# Reading a minibinder's interface with LptE

The starting design is a 70-residue minibinder that lies along a strand and a neighboring helix of the LPS-assembly lipoprotein LptE from Methylococcaceae. All structures and binding outcomes here are computed, not measured.

Target sequence: MARRLRLAAPLSAALALAACGWHLRGEMPGTKLENTLYLSGITNKNPFYGDFNQTLNNLGGVLAPTPGLASAVVHITSAAHTRRPITLSQQGRANTFDLTYRVVYDVRSPKGEILIPQQELEIRRDYFNDQTTPLGQGYEEDMYRQEMQKEAARTLLRQVSYTLRQQRKTANPT

Starting design: DRGRTRTIFRLREPDGRYYIEEQDPDDPRIYNLYVYDDPNDRRPRGRYRYDFDPDRLYYSARERRWRYAD

Residues numbered above 70 belong to the target, and lower numbers belong to the binder unless stated otherwise.

The binder's first strand pairs with the target's, as Arg6, Ile8 and Arg10 make backbone hydrogen bonds with Arg124, Glu122 and Glu120. Nearby, Phe9, Tyr59 and Trp66 cover partly nonpolar surfaces. Along the helix, Asp55 forms a salt bridge with Arg158, and Tyr58 rests against Tyr162, Thr163 and Gln166.

Each design is compared with the reference, the best design so far, beginning with this one.

## Phe9→Tyr + Arg10→Leu

Should Phe9→Tyr + Arg10→Leu count as a gain in binding? No, the prediction is a loss. Leu10 keeps the backbone hydrogen bond but cannot replace arginine's salt bridges with Glu120 and Glu122. Tyr9 loses contact with Thr155, and the pose shifts. Either substitution could be responsible.

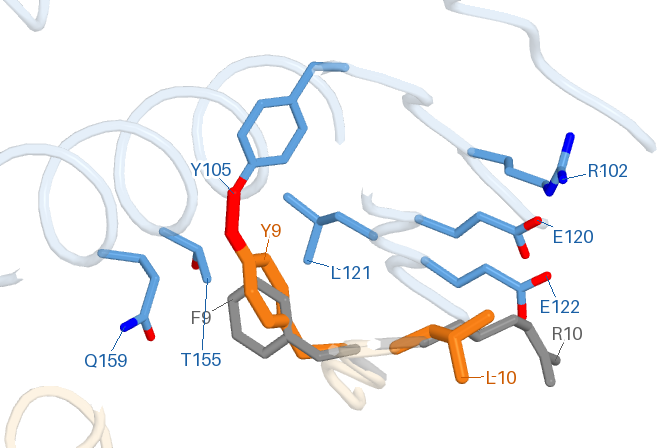
Phe9→Tyr + Arg10→Leu near Glu120, Leu121, Glu122 and Thr155, with old side chains gray, new ones orange and target residues blue. Dashes in these pictures mark polar contacts in a single prediction; a bond that most other predictions lack is treated as absent in the text.

## Asp55→Lys + Leu57→Tyr

Does Asp55→Lys + Leu57→Tyr improve on the reference? No, predicted binding declines. Tyr57 preserves the backbone hydrogen bond to Gln159, but reversing the charge at loop position 55 removes the salt bridge and packing with Arg158, a plausible source of the loss.

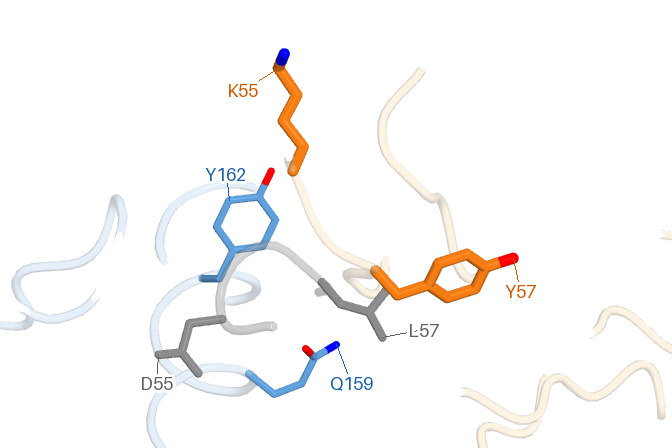
Asp55→Lys + Leu57→Tyr near Gln159 and Tyr162, with the old binder overlaid on the new pose.

## Leu11→Gln

If built, would Leu11→Gln beat the reference? Probably not; it is predicted to fall far short. No reliable bound arrangement emerges. Leu11, on the first strand, only grazes Gln119, so its contacts do not explain this. Its nonpolar side chain may help position the strand.

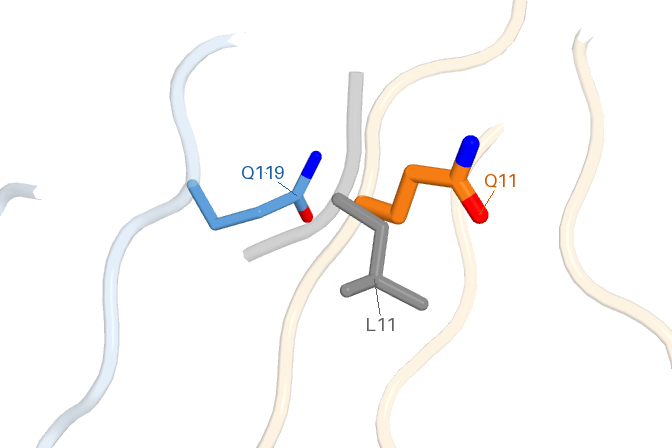
Leu11→Gln beside the target's Gln119.

## Arg12→Lys + Arg49→Tyr

What is the net effect of Arg12→Lys + Arg49→Tyr? A loss in computed binding. Arg12 brushes Pro117, Gln118 and Glu120, whereas Lys12 makes a backbone hydrogen bond to Gln119. Position 49, on the fourth strand, has no lasting target contact either way. These contacts leave the decline unexplained.

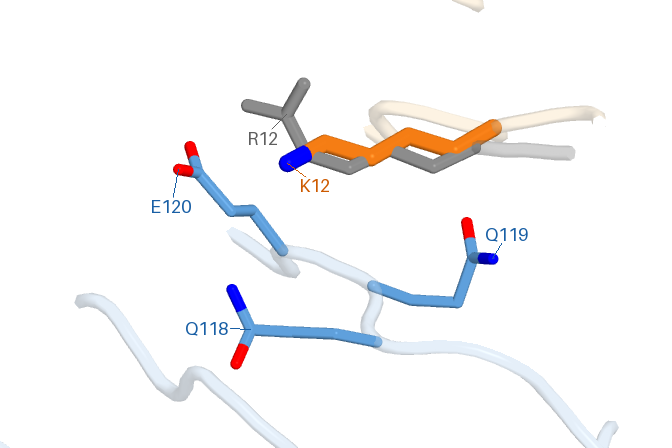
Arg12→Lys beside Gln118, Gln119 and Glu120.

## Asp55→Tyr

Does the binder attach better after Asp55→Tyr? Yes, it is predicted to. Tyrosine trades the salt bridge for a hydrogen bond to Arg158 and lies against both Arg158 and Tyr162. The ring's broader contact with the helix may repay the lost charge. This design becomes the reference.

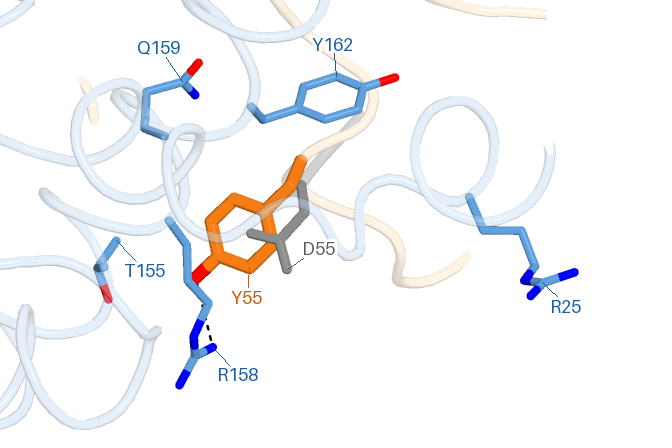
Asp55→Tyr among Thr155, Arg158, Gln159 and Tyr162.

## Arg4→Ala + Leu11→Asn + Leu57→Met

Is Arg4→Ala + Leu11→Asn + Leu57→Met worth making for tighter binding? No, it is expected to bind far worse, and its placement is uncertain. In the reference, Arg4 and Leu57 only skim the target, while Leu11 packs against Gln119 and bonds to it through the backbone. Another polar replacement for Leu11 is suspect, though not isolated here.

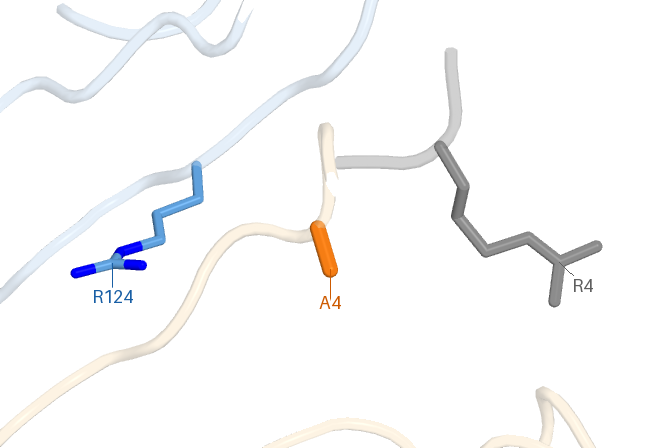
Arg4→Ala near Arg124, overlaid on the earlier pose.

## Arg10→Pro + Arg12→Asn + Tyr59→Ile

Should we call Arg10→Pro + Arg12→Asn + Tyr59→Ile a gain? No, predicted binding drops sharply, with no dependable pose. Proline lacks the backbone NH used in strand pairing and cannot form Arg10's salt bridges. Arg12's backbone bond to Gln119 and Tyr59's packing against Leu115 and Pro117 are also at stake.

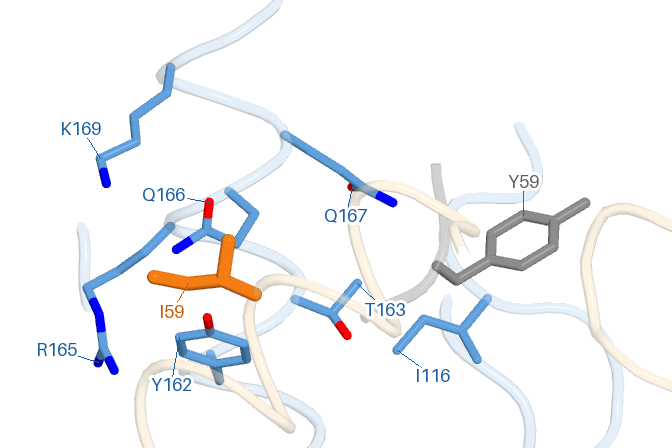
Tyr59→Ile near Ile116, Thr163 and Gln167, overlaid on the earlier pose.

## Thr7→Tyr

Does binding improve with Thr7→Tyr? No, it declines in the model. Thr7 sits against Ile123, while tyrosine reaches Leu121 and Thr155 instead. A compact, β-branched residue may suit these paired strands better than a long aromatic one.

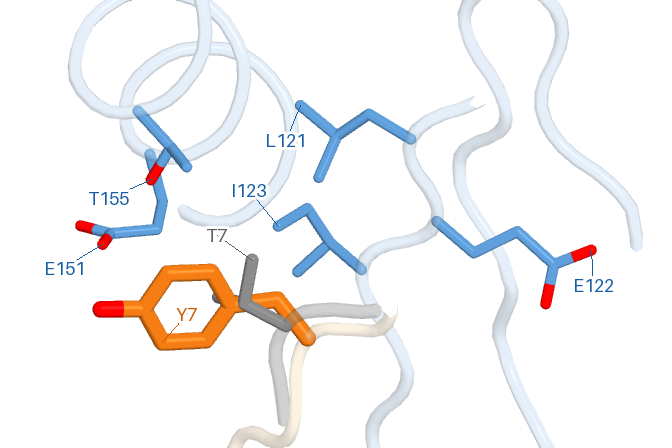
Thr7→Tyr among Leu121, Ile123 and Thr155.

## Tyr50→Ile + Tyr55→Asp + Ala69→Asp

Would Tyr50→Ile + Tyr55→Asp + Ala69→Asp outbind the reference? Most likely, the prediction says. On the sixth strand, Asp69 hydrogen-bonds to Tyr162, which alanine hardly reaches. Asp55 regains its salt bridge with Arg158, and position 50 still lacks a stable target contact.

As the pose shifts, Arg6 packs against Arg124, Arg12 pairs with Glu120 and Tyr59 meets Ile116, while Phe9 loses its packing with Gln159 and Leu11 with Gln119. No substitution earns sole credit, so aspartate need not be better than tyrosine at 55. All three carry forward into the new reference.

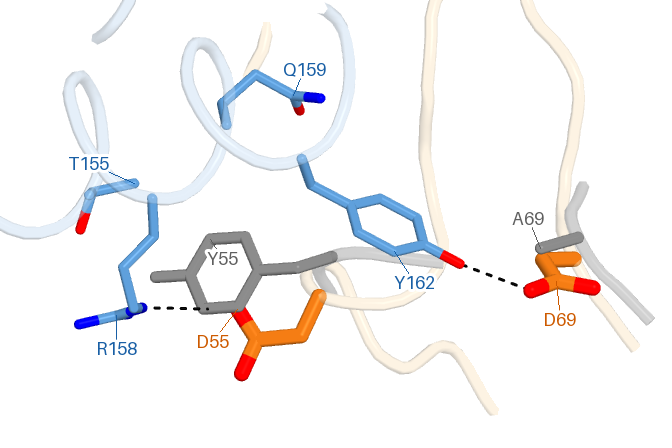
Tyr55→Asp + Ala69→Asp near Arg158 and Tyr162.

## Ile8→Tyr + Trp66→Tyr

What does Ile8→Tyr + Trp66→Tyr do overall? It brings a large predicted loss. Tyr8 retains strand pairing but no longer packs against Glu122. Tyr66 offers a hydrogen bond to Gln119 in place of tryptophan's packing across Ile116, Gln119 and Gln159, and the binder shifts. The smaller ring may cover this patch poorly.

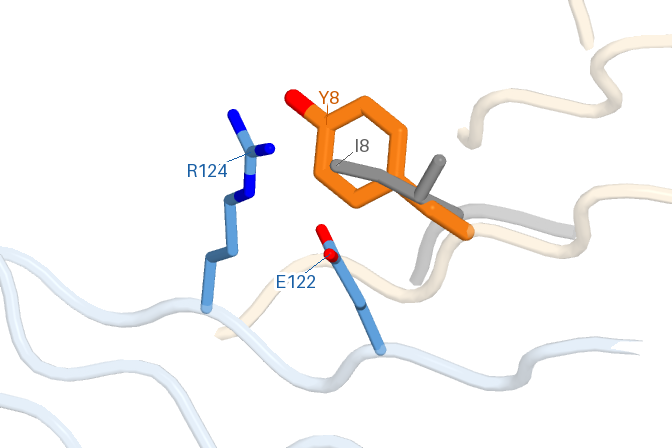
Ile8→Tyr beside Glu122 and Arg124.

## Asp55→Gln + Leu57→Thr + Trp66→Ser

Does the binder hold on better after Asp55→Gln + Leu57→Thr + Trp66→Ser? No, modelled binding is far weaker, without a convincing pose. Neutral glutamine cannot form a salt bridge with Arg158, and serine has little of tryptophan's surface. Both could matter, while the fate of Leu57's backbone bond to Gln159 is unknown.

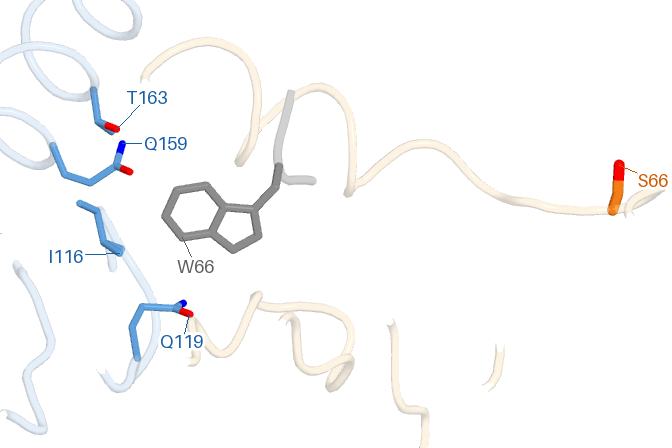
Trp66→Ser near Ile116, Gln119 and Gln159, overlaid on the earlier pose.

## Asp53→Trp + Ala61→Lys + Asp69→Val

Does Asp53→Trp + Ala61→Lys + Asp69→Val merit synthesis? No, it is predicted to bind much worse. Lys61, in a loop, gains a salt bridge with Glu113 and packs against Leu115 and Gln167. However, Val69 cannot keep the hydrogen bond to Tyr162, Trp53 finds no steady partner, and the pose shifts. New contacts apparently fail to offset the disruption.

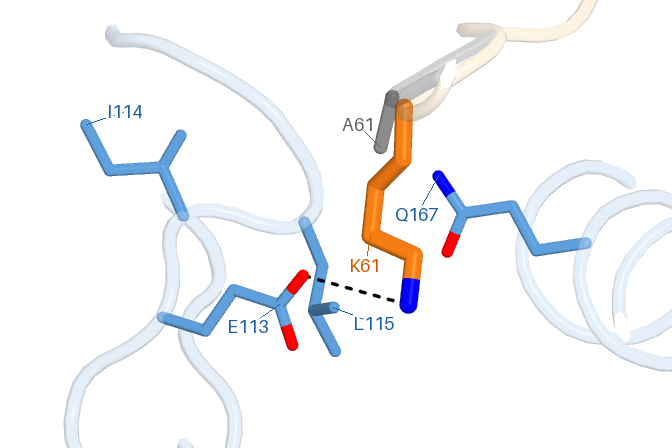
Ala61→Lys near Glu113, Leu115 and Gln167.

## Phe52→Asp

Is Phe52→Asp a gain-of-binding substitution? No, the computed loss is large. Neither residue holds a target contact from this loop, yet the binder moves, Gly3 loses its backbone bond to Arg125, and Thr5 leaves Ile123 and Arg125. Phenylalanine may support the binder's own shape in a way a charged residue cannot.

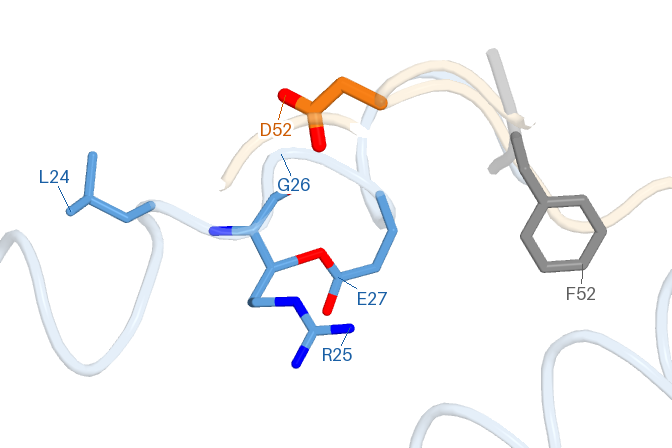
Phe52→Asp near the target's Leu24, Arg25 and Glu27, with the old binder overlaid on the new pose.

## Pro28→Gln + Asp55→Met + Leu57→Ser

Is binding better with Pro28→Gln + Asp55→Met + Leu57→Ser? No, it is predicted to decline steeply. In a shifted pose, Met55 packs along Thr155, Arg158 and Gln159 without a salt bridge, and Ser57 keeps the backbone bond. Since Tyr55 also lacks that bridge, charge alone is an unlikely explanation. Replacing Pro28 might loosen a loop outside the interface.

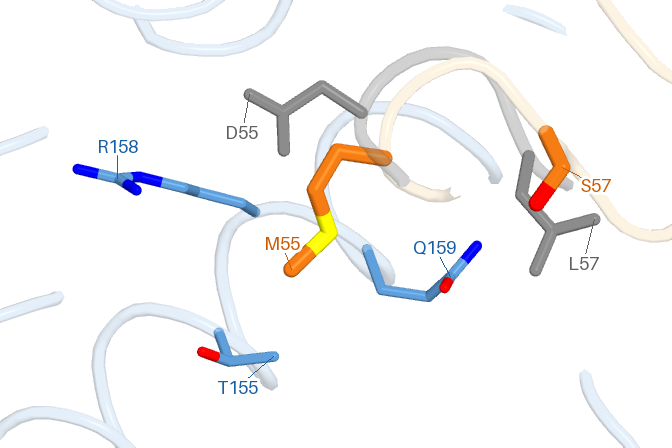
Asp55→Met + Leu57→Ser near Thr155, Arg158 and Gln159, with the old binder overlaid on the new pose.

## Ile8→Arg

Would a binder carrying Ile8→Arg surpass the reference? Probably not; its expected binding is far weaker. Arg8 forms a salt bridge with Glu122 but approaches the positive Arg124, whereas isoleucine packs against both. The pose shifts and Arg10 loses its own bridge to Glu122, suggesting that the binder's arginines compete.

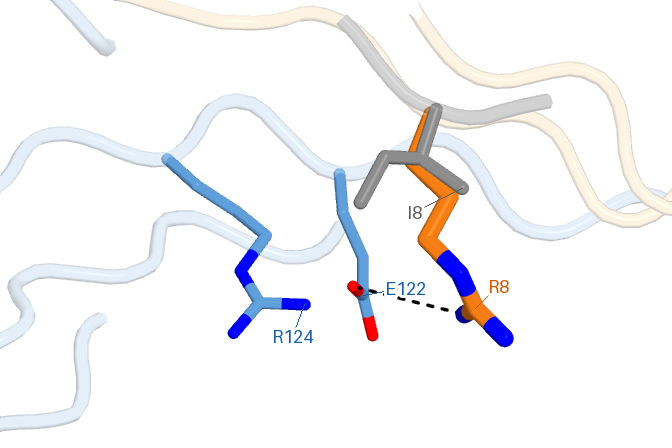
Ile8→Arg beside Glu122 and Arg124, with the old binder overlaid on the new pose.

## Phe9→Trp

What is the net result of Phe9→Trp? A predicted loss of binding. Tryptophan keeps Leu121 and Thr155 as partners and adds Tyr105 and Gln159, so lost packing here is no explanation. The pose shifts, perhaps to accommodate the larger ring.

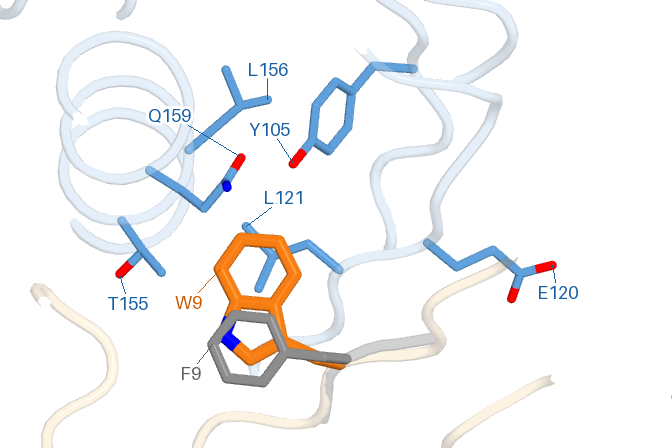
Phe9→Trp among Tyr105, Leu121, Thr155 and Gln159.

## Asp1→Ile + Tyr59→Asp

Is attachment stronger after Asp1→Ile + Tyr59→Asp? No, it is predicted to be much weaker, and the binder cannot be placed reliably. Asp1 has no persistent target contact, but Tyr59 covers Leu115, Ile116 and Pro117. A charge beside that nonpolar loop seems the likelier cause.

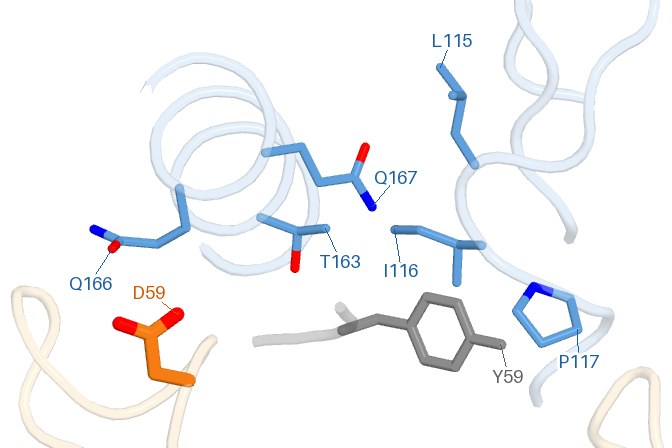
Tyr59→Asp near Leu115, Ile116 and Pro117, overlaid on the earlier pose.

## Arg12→Tyr + Asn32→Glu

Is Arg12→Tyr + Asn32→Glu worth synthesizing? Likely so, as predicted binding improves. Tyr12 lies against Gln119, giving up arginine's backbone bond there and its salt bridge with Glu120. The pose shifts, restoring Leu11's packing with Gln119 while Tyr59 leaves Leu115. Position 32 has no regular target contact before or after, though an indirect contribution remains possible. Both substitutions are kept.

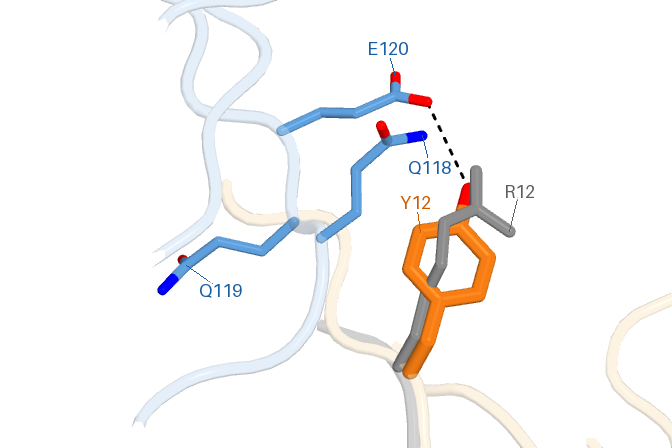
Arg12→Tyr beside Gln118, Gln119 and Glu120, with the old binder overlaid on the new pose.

## What LptE asks of a binder

The best design overall differs from the start by Arg12→Tyr + Asn32→Glu + Tyr50→Ile + Ala69→Asp. It is predicted to bind far better, with a confidently modelled interface.

Final sequence: DRGRTRTIFRLYEPDGRYYIEEQDPDDPRIYELYVYDDPNDRRPRGRYRIDFDPDRLYYSARERRWRYDD

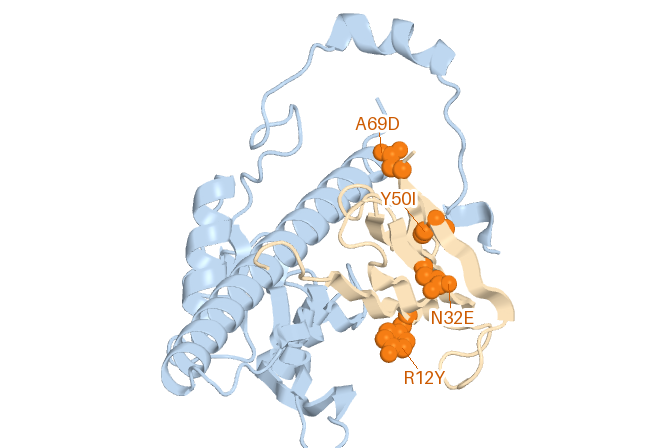
The final complex, with the target pale blue, the binder pale orange and side chains that differ from the start as orange spheres.

The predictions favor a strand paired with the target from Glu120 to Arg124. It carries compact Thr7 against Ile123, nonpolar Ile8 against Arg124, Phe9 against Leu121 and Thr155, and positive Arg10 beside Glu120 and Glu122. Leu11 and Tyr12 continue the packing at Gln119.

They also favor broad aromatic side chains, with Tyr59 at Pro117 and Trp66 across Ile116, Gln119 and Gln159. Along the helix, Arg158 accepts aspartate or tyrosine at 55, and Tyr162 finds a hydrogen-bond partner in Asp69. Tyr58 packs here too, while Glu13 and Tyr18 meet the target's Arg4, and Leu33 and Tyr68 its Leu5, though these binder positions go untested.

Single substitutions argue against extra bulk at 7 or 9, positive charge at 8, a polar residue at 11 and an acid at 52. Combined substitutions caution, less directly, against replacing Arg10 or shrinking Tyr59 and Trp66. In these predictions, an added contact is no guarantee of tighter binding, so each should be weighed against what it displaces.